Mutations in a minibinder against a polyhydroxyalkanoic acid system protein

The target was a polyhydroxyalkanoic acid system protein from Gammaproteobacteria.

Target sequence: MATINIARSHQLPLDEIKQQAEQLAQNLIRRIGGKYRWQGDTVHYTYSGVKARIDCGEGDILIDIKLNFLASVFRGTIEEEVRETLDKHLA

Starting binder sequence: GLFPKKSFEVILLADKFKGGKPQVLTVTFQGEKNKKDGKPVFIVTIQNGKNREEFIYDSKEEVLDVLDEILSADDVKVDKDEVEEVKKEVKKQ

Predicted complex (target, then binder):
Amino acid sequence: MATINIARSHQLPLDEIKQQAEQLAQNLIRRIGGKYRWQGDTVHYTYSGVKARIDCGEGDILIDIKLNFLASVFRGTIEEEVRETLDKHLA
Amino acid sequence: GLFPKKSFEVILLADKFKGGKPQVLTVTFQGEKNKKDGKPVFIVTIQNGKNREEFIYDSKEEVLDVLDEILSADDVKVDKDEVEEVKKEVKKQ
Repeated sequence: MATINIARSHQLPLDEIKQQAEQLAQNLIRRIGGKYRWQGDTVHYTYSGVKARIDCGEGDILIDIKLNFLASVFRGTIEEEVRETLDKHLA
Repeated sequence: GLFPKKSFEVILLADKFKGGKPQVLTVTFQGEKNKKDGKPVFIVTIQNGKNREEFIYDSKEEVLDVLDEILSADDVKVDKDEVEEVKKEVKKQ
């Protein structure tokens, strides 16, 4: 099993960081498929073998992604996508 | 090496609700002996286009667990006879 753990600080309003979390989930769907749902300020993304949790906070965003063996092939692509999105909008 | 390199394809079925495309993964198994102690070392590669991950295991039990995960996976298509052939080769080690 592979994992991706990313934590970033930010100065955005909560509504804006939630838009970024939703965009991350949508980008994952476009690249590899799956579904997402909101639970409060947390996005839960699932696809066969991939589970992601994106916690939106007032000053941070926490991303935890767990990949089974088959899904691990996408680890580099997923991590690059997440970091690129965060770098673009939270720099 | 310990056995001839073995490969098979695993097809990740598309998400029915999003209209996604199937993804084809190639999984490759190699067995080698560690030059220092002669113990088996297993190299497992998974590839999808330019995406590639390599896993190095020093126990056959870890490799058998991976093969069992593939056999039990939901929403995939794989030739189970090919996977069982790899399991047989790994068990011999």

All structures and changes in binding were predicted by computation, and none was measured in the laboratory.

The first candidate changed binder Val10 to Phe and Glu53 to Asp, and it ranked below the starting design for predicted binding. Glu53, on the fourth strand, had lain against target Val73 and formed a salt bridge with target Arg75. The shorter aspartate did neither, while Phe10 simply kept the contact with target Leu70, and the binder shifted on the target. Lost reach at position 53 was a plausible cause, although the bulkier Phe10 may have contributed. The starting sequence remained the working design.

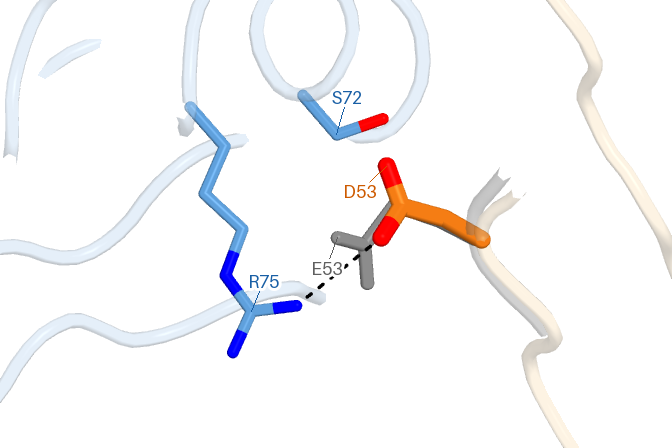
Glu53 to Asp, with the old binder laid onto the new pose, the old side chain in gray, the new in orange, and target Ser72 and Arg75 in blue. Only one of the repeated predictions is pictured each time, with dashes for its possible hydrogen bonds; the text goes by what most predictions agree on, which may be fewer bonds.

Ile46 to Val with Glu53 to Leu gave a candidate predicted to bind about as tightly as the working design. On the third strand, Val46 retained target Phe69 and Val73 but no longer reached Leu70. Leu53 gave up the salt bridge and rested against target Ser72 and Val73, suggesting that nonpolar packing could stand in for the charge pair. Neither mutation was kept.

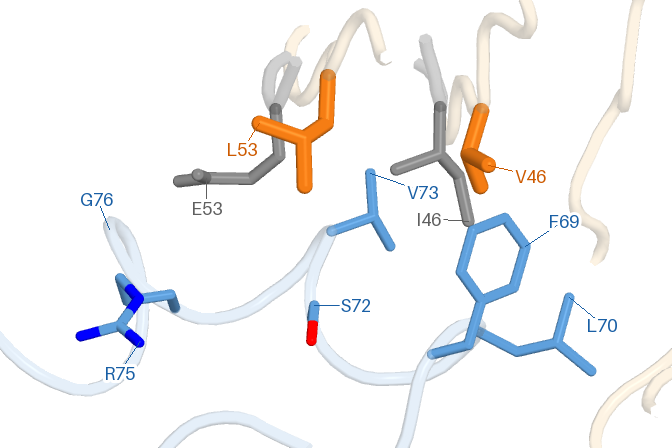
Ile46 to Val and Glu53 to Leu, with target Phe69, Leu70, Ser72, Val73 and Arg75.

Ile46 to Gln with Asp74 to Met seemed not to matter for predicted binding. In a shifted pose, Gln46 lost target Leu70 but hydrogen-bonded to target Ser72 and the backbone of Phe69, which may have offset the cost of placing an amide among hydrophobic residues. Met74, in a binder loop, made no lasting contact.

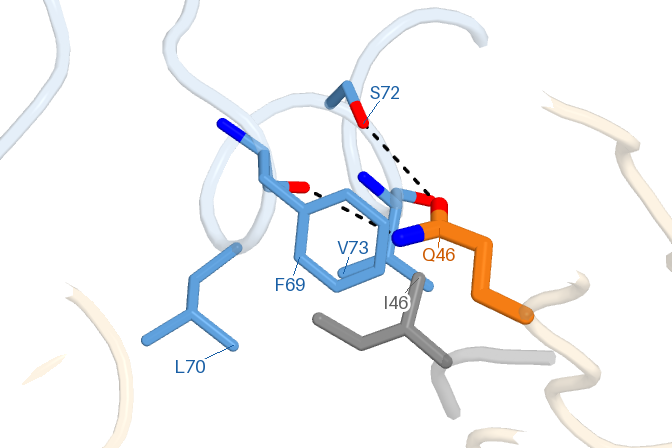
Ile46 to Gln, with target Phe69, Leu70, Ser72 and Val73.

For Arg52 to Lys with Phe55 to Trp, both on the fourth strand, the prediction was no real difference. Either basic residue only grazed target Val73, and tryptophan met target Phe69 and Ser72 as phenylalanine had. The larger ring was apparently accommodated without finding any new partner.

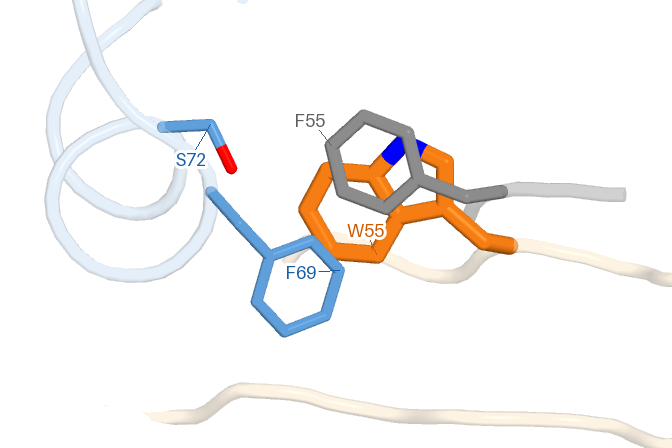
Phe55 to Trp, beside target Phe69 and Ser72.

Modelling of Leu25 to Val with Tyr57 to Leu returned essentially unaltered binding. Leu25, on the second strand, had covered target Leu70 and Val73, which the shorter valine scarcely reached. Leu57 lost the tyrosine's marginal contact with target Phe69. Full packing at these two binder positions therefore appeared dispensable.

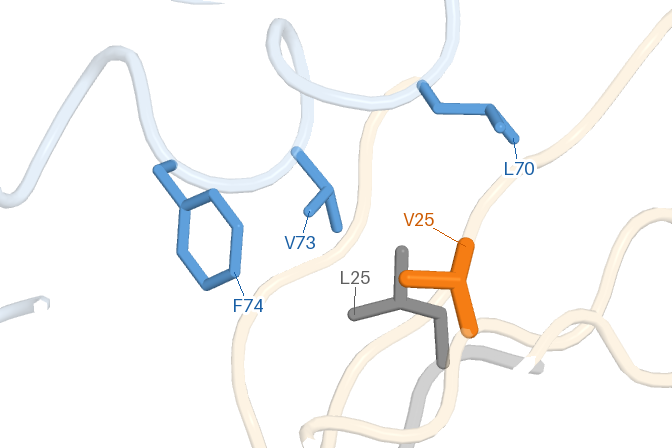
Leu25 to Val, with target Leu70, Val73 and Phe74.

When Ile46 to Met and Arg52 to Trp were examined, the computed result was parity with the working design. The pose moved, and the flexible methionine held target Phe69 and Val73 but not Leu70, much as valine had. Trp52 found no stable partner on the target despite its size.

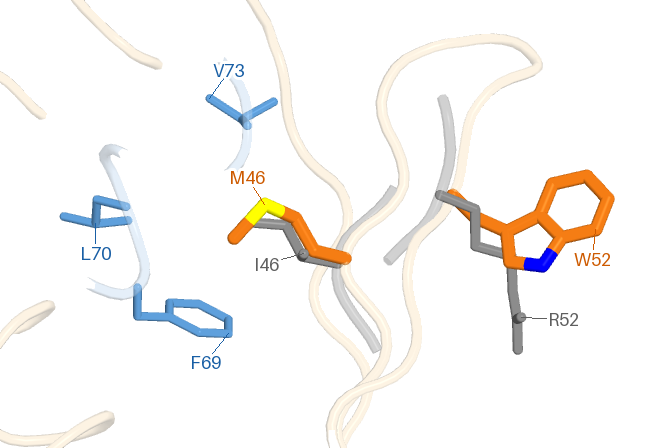
Ile46 to Met and Arg52 to Trp, with target Phe69, Leu70 and Val73 and the old binder laid onto the new pose.

Against the working design, Leu25 to Ile with Glu69 to Val ranked about equally for predicted binding. Ile25 preserved the contacts with target Leu70 and Val73. Binder Glu69, on the first helix, had hydrogen-bonded to target Asn68 and the backbone of target Phe69, whereas valine made no sustained contact. Those hydrogen bonds thus seemed to bring little net benefit.

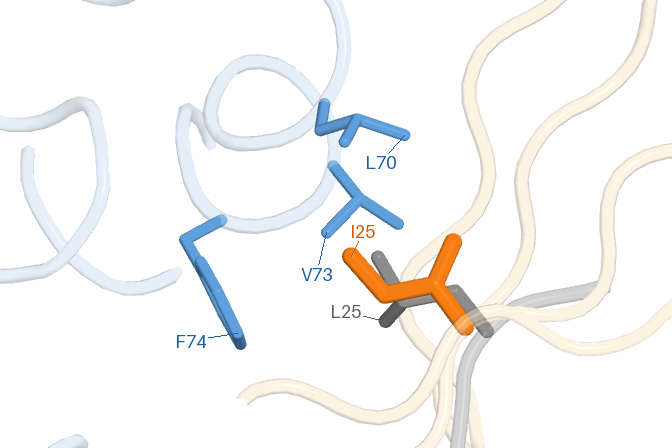
Leu25 to Ile, with target Leu70, Val73 and Phe74.

The next candidate combined Asp15 to Pro, Lys18 to Gly, Ile46 to Val and Glu54 to Val, and was expected to bind about as tightly as the working design. Pro15, Gly18 and Val54 had no steady hold on the target, and Val46 again lost target Leu70. Binder Phe17 gained target Phe74 and Ile78, while binder Asn51 lost its hydrogen bond to target Thr77, changes that may have cancelled out.

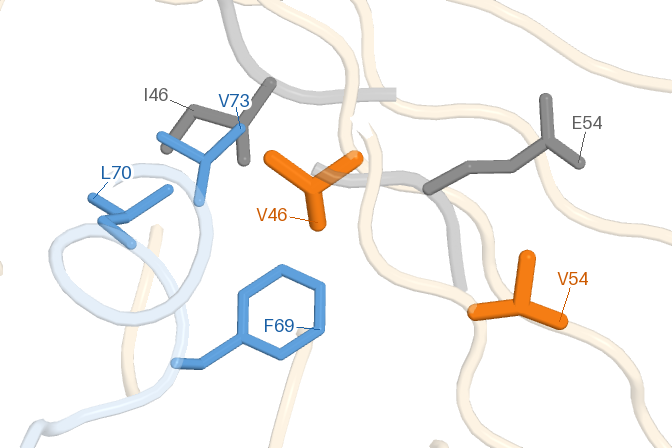
Ile46 to Val and Glu54 to Val, with target Phe69, Leu70 and Val73.

Leu12 to Val with Val44 to Trp appeared to hurt predicted binding. Leu12, on the first strand, had contacted target Phe74, and Val44, on the third, target Phe69. The candidate could not be placed reliably on the target, so no new contacts could explain the loss. Crowding by tryptophan and the shorter reach of Val12 were both possible.

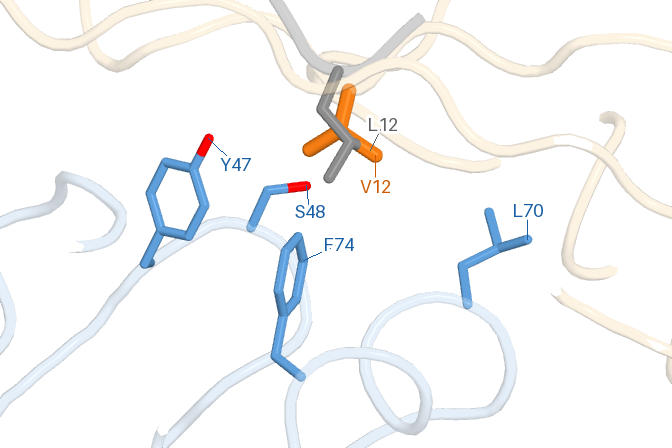
Leu12 to Val, with target Tyr47, Ser48, Leu70 and Phe74.

For Gln23 to Asp, Leu25 to Ile, Phe55 to Leu and Tyr57 to Asn together, the prediction was worse binding. Asp23, on the second strand, largely withdrew from target Phe74, and Leu55 kept target Phe69 but lost Ser72. Ile25 packed as leucine had, and Asn57 made no lasting contact. A charge near target Phe74 or the missing ring at binder position 55 could have been responsible, but neither was tested alone.

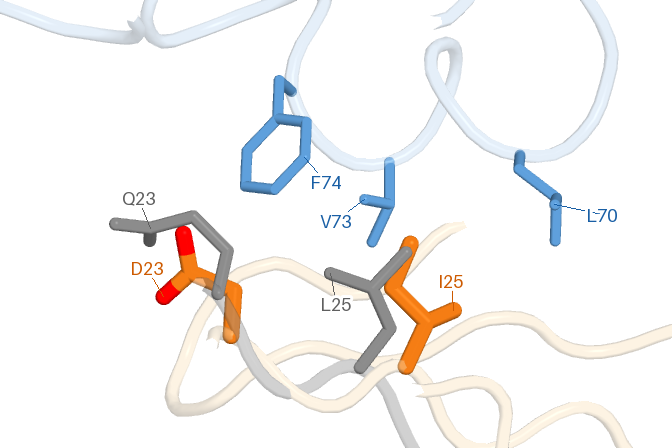
Leu25 to Ile and Gln23 to Asp, with target Leu70, Val73 and Phe74.

Modelling of Val44 to Gly with Ser59 to Thr returned improved binding. Gly44 surrendered the contact with target Phe69, and loop position 59 engaged the target neither before nor after. Elsewhere, binder Lys16 gained target Tyr47 and binder Glu53 gained target Ser72, while binder Asn48 and Asn51 lost contacts. These changes did not clearly explain the gain, though the earlier loss with tryptophan was consistent with a preference for little bulk at position 44. Both mutations entered the working design.

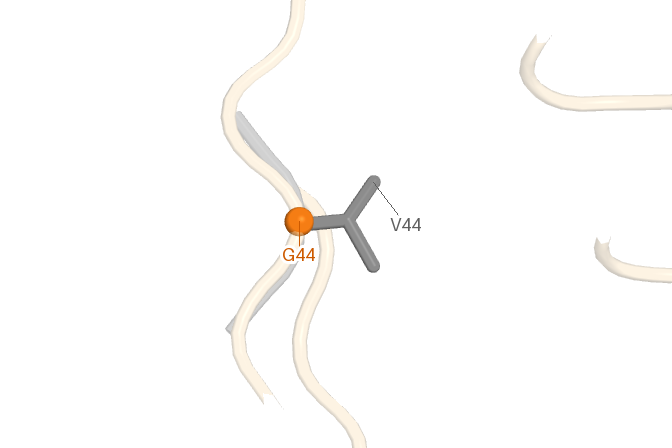
Val44 to Gly, with the old binder laid onto the new pose and no target residue close enough to draw.

With Leu25 to Val and Thr45 to Phe, computed binding was level with the new working design. Val25 kept target Val73 but lost Leu70, which binder Leu12 now reached, perhaps in compensation. Phe45, on the third strand, only brushed target Phe69, as threonine had.

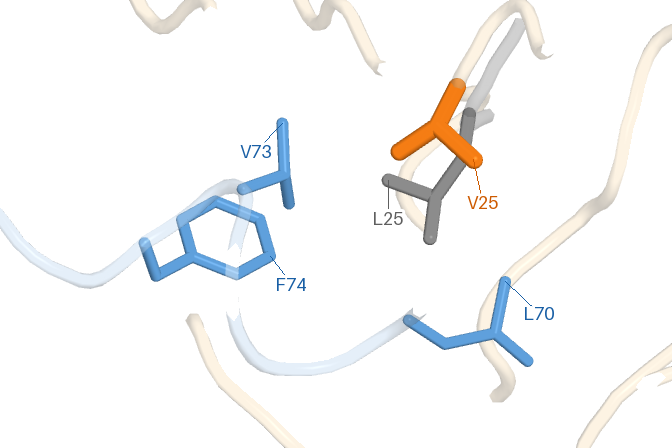
Leu25 to Val, near target Leu70, Val73 and Phe74.

Benchmarked against the working design, Ile46 to Val with Asn48 to Arg ranked higher for predicted binding. Asn48, on the third strand, had by now only a faint contact with target Val73 and Phe74, whereas arginine lay against both, presumably through its long aliphatic stem. Val46 retained all of isoleucine's partners, and binder Phe29 and Phe55 gained target Phe69 and Met1, respectively. Since Val46 had appeared in neutral candidates, arginine was the likelier contributor, though it was not isolated. Both were carried forward.

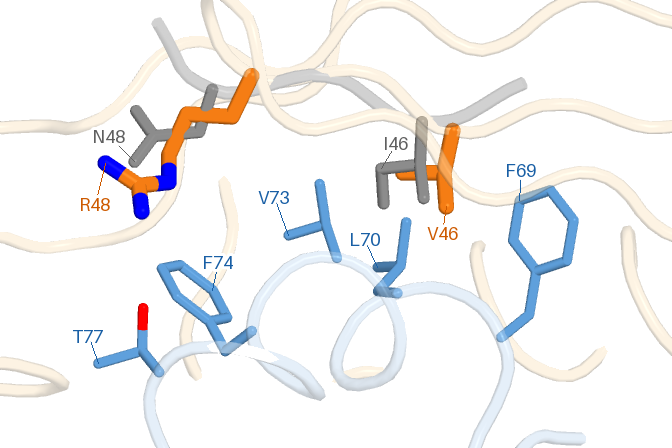
Ile46 to Val and Asn48 to Arg, with target Phe69, Leu70, Val73, Phe74 and Thr77.

Thr45 to Val with Glu69 to Leu produced a candidate predicted to bind far more loosely than the working design. Glu69 had touched target Asn68 and hydrogen-bonded to the backbone of target Phe69, while Thr45 had been peripheral. No trustworthy pose emerged. Because valine had earlier replaced Glu69 without evident cost, removal of the glutamate was not a sufficient explanation, and the cause remained unresolved.

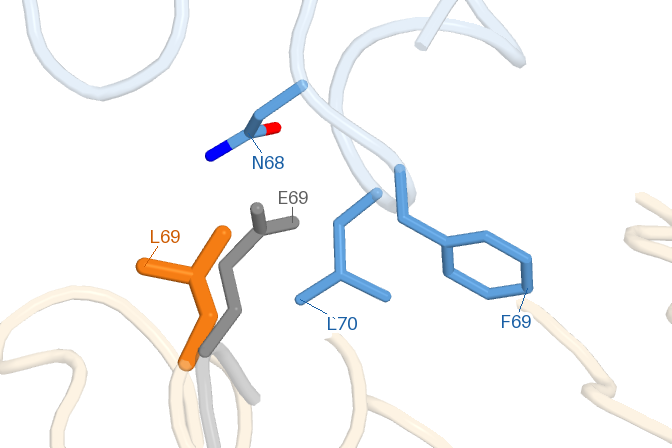
Glu69 to Leu, laid onto the earlier design's pose, with target Asn68, Phe69 and Leu70.

Thr26 to Asn with Asp37 to Thr seemed to have little bearing on predicted binding. Neither position, one on the second strand and one in a loop, engaged the target before or after these polar exchanges.

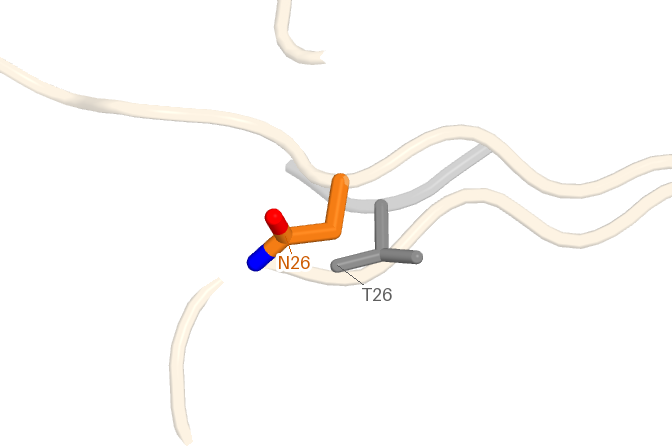
Thr26 to Asn, with no target residue close enough to draw.

For Asp15 to Gly, Lys18 to Gly, Asn51 to Val and Glu69 to Ala, the prediction was better binding. The glycines barely met the target, but binder Phe17, between them, gained packing against target Tyr47 and Ser48 and a backbone hydrogen bond to Tyr47. Glycine's backbone freedom may have let this loop settle, although Gly18 had brought no gain alongside Pro15. On the fourth strand, Val51 made a hydrophobic contact with target Val73, which asparagine had only grazed, while Ala69 gave up the glutamate's contacts. Credit could not be apportioned, and all four joined the working design.

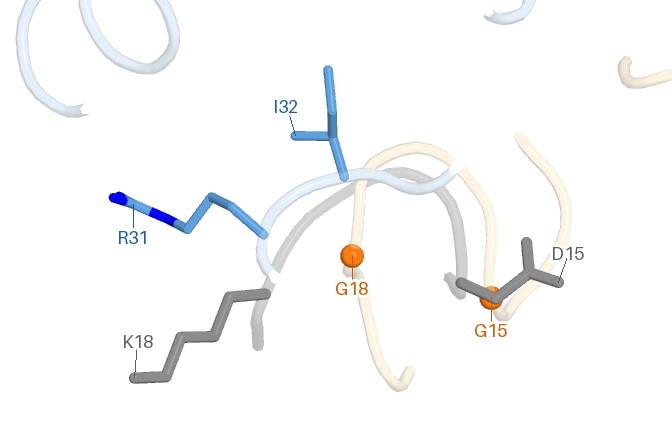
Lys18 to Gly and Asp15 to Gly, with target Arg31 and Ile32.

Modelling of Phe17 to Thr with Asp75 to His returned severely impaired binding. Phe17 had nestled among target Ile32, Tyr47, Ser48, Val50, Ala71 and Phe74, whereas loop residue Asp75 had no steady partner. The new pose was too uncertain to interpret, but a small polar threonine would probably fill that largely hydrophobic site poorly.

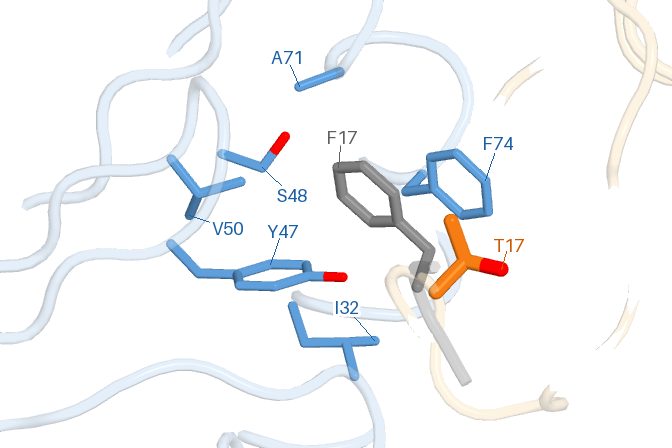
Phe17 to Thr, laid onto the earlier design's pose, with target Ile32, Tyr47, Ser48, Val50, Ala71 and Phe74.

When Gly18 to Lys and Leu25 to Phe were examined, the computed result was a large loss relative to the working design. Phe25 added target Phe74 to leucine's partners, and Lys18 made no sustained contact. Binder Phe17, however, lost target Ser48 and Val50 and its hydrogen bond to Tyr47. Either a less flexible loop or competition from the new ring might have unseated it.

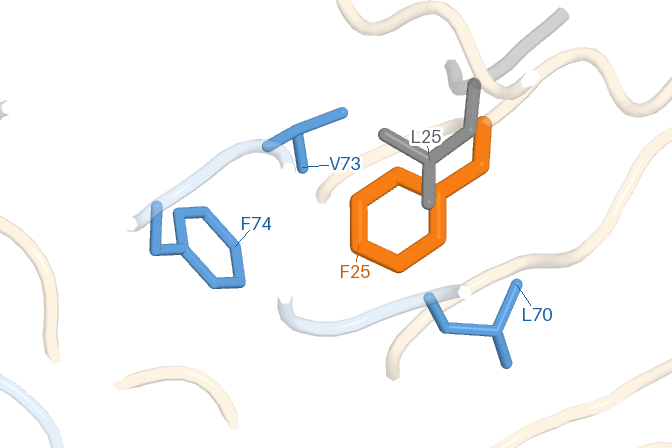
Leu25 to Phe, with target Leu70, Val73 and Phe74.

Compared with the working design, a candidate carrying Arg48 to His, Val51 to Asn, Asp58 to Ser and Lys77 to Leu ranked lower for predicted binding. His48 still met target Val73 and Phe74 but lacked arginine's hydrogen bond to the Val73 backbone, and Asn51 only skimmed target Val73 and Thr77. Binder Phe17 again lost target Ser48 and the bond to Tyr47. Loop positions 58 and 77 had no regular target contact, so the two strand mutations were the more probable causes.

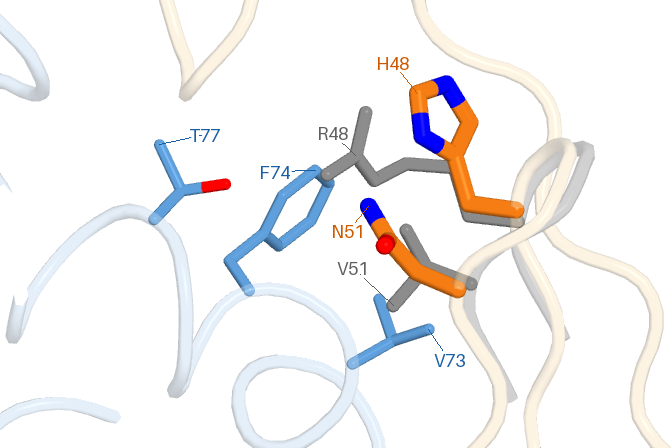
Arg48 to His and Val51 to Asn, with target Val73, Phe74 and Thr77.

The best design overall carried Asp15 to Gly, Lys18 to Gly, Val44 to Gly, Ile46 to Val, Asn48 to Arg, Asn51 to Val, Ser59 to Thr and Glu69 to Ala. It ranked far above the starting design for predicted binding, and its interface was modelled with confidence.

Final binder sequence: GLFPKKSFEVILLAGKFGGGKPQVLTVTFQGEKNKKDGKPVFIGTVQRGKVREEFIYDTKEEVLDVLDAILSADDVKVDKDEVEEVKKEVKKQ

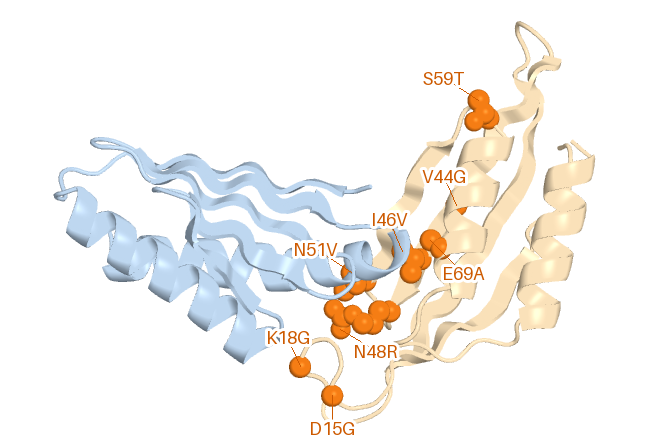
The final complex, with the target in pale blue, the binder in pale orange and side chains that differ from the start as orange spheres.

Taken together, the predictions favored a largely hydrophobic binder face over the target's helical Phe69, Leu70, Val73 and Phe74. The binder supplied this through aliphatic residues at positions 10, 12, 25, 27, 46, 51, 66 and 70 and aromatic rings at 29 and 55, with an uncharged Gln23 beside target Phe74. They also favored long side chains at binder positions 48 and 53, where arginine both packed and hydrogen-bonded to the backbone of target Val73, and glutamate paired with target Arg75, although leucine was tolerated in its place. In the binder loop, the preferred arrangement was an aromatic Phe17 with glycines at 15 and 18, seated among target Ile32, Tyr47, Val50 and Phe74. Small residues at binder positions 44 and 69 accompanied gains.

The changes to avoid, each seen only in combination with others, were loss of the ring at binder position 17, lysine restored at 18 with phenylalanine at 25, tryptophan at 44, leucine at 55 or 69, aspartate at 23 or 53, and histidine at 48 with asparagine restored at 51. Once binder Phe17 was seated, no candidate that disturbed it maintained predicted binding, even when new contacts formed elsewhere.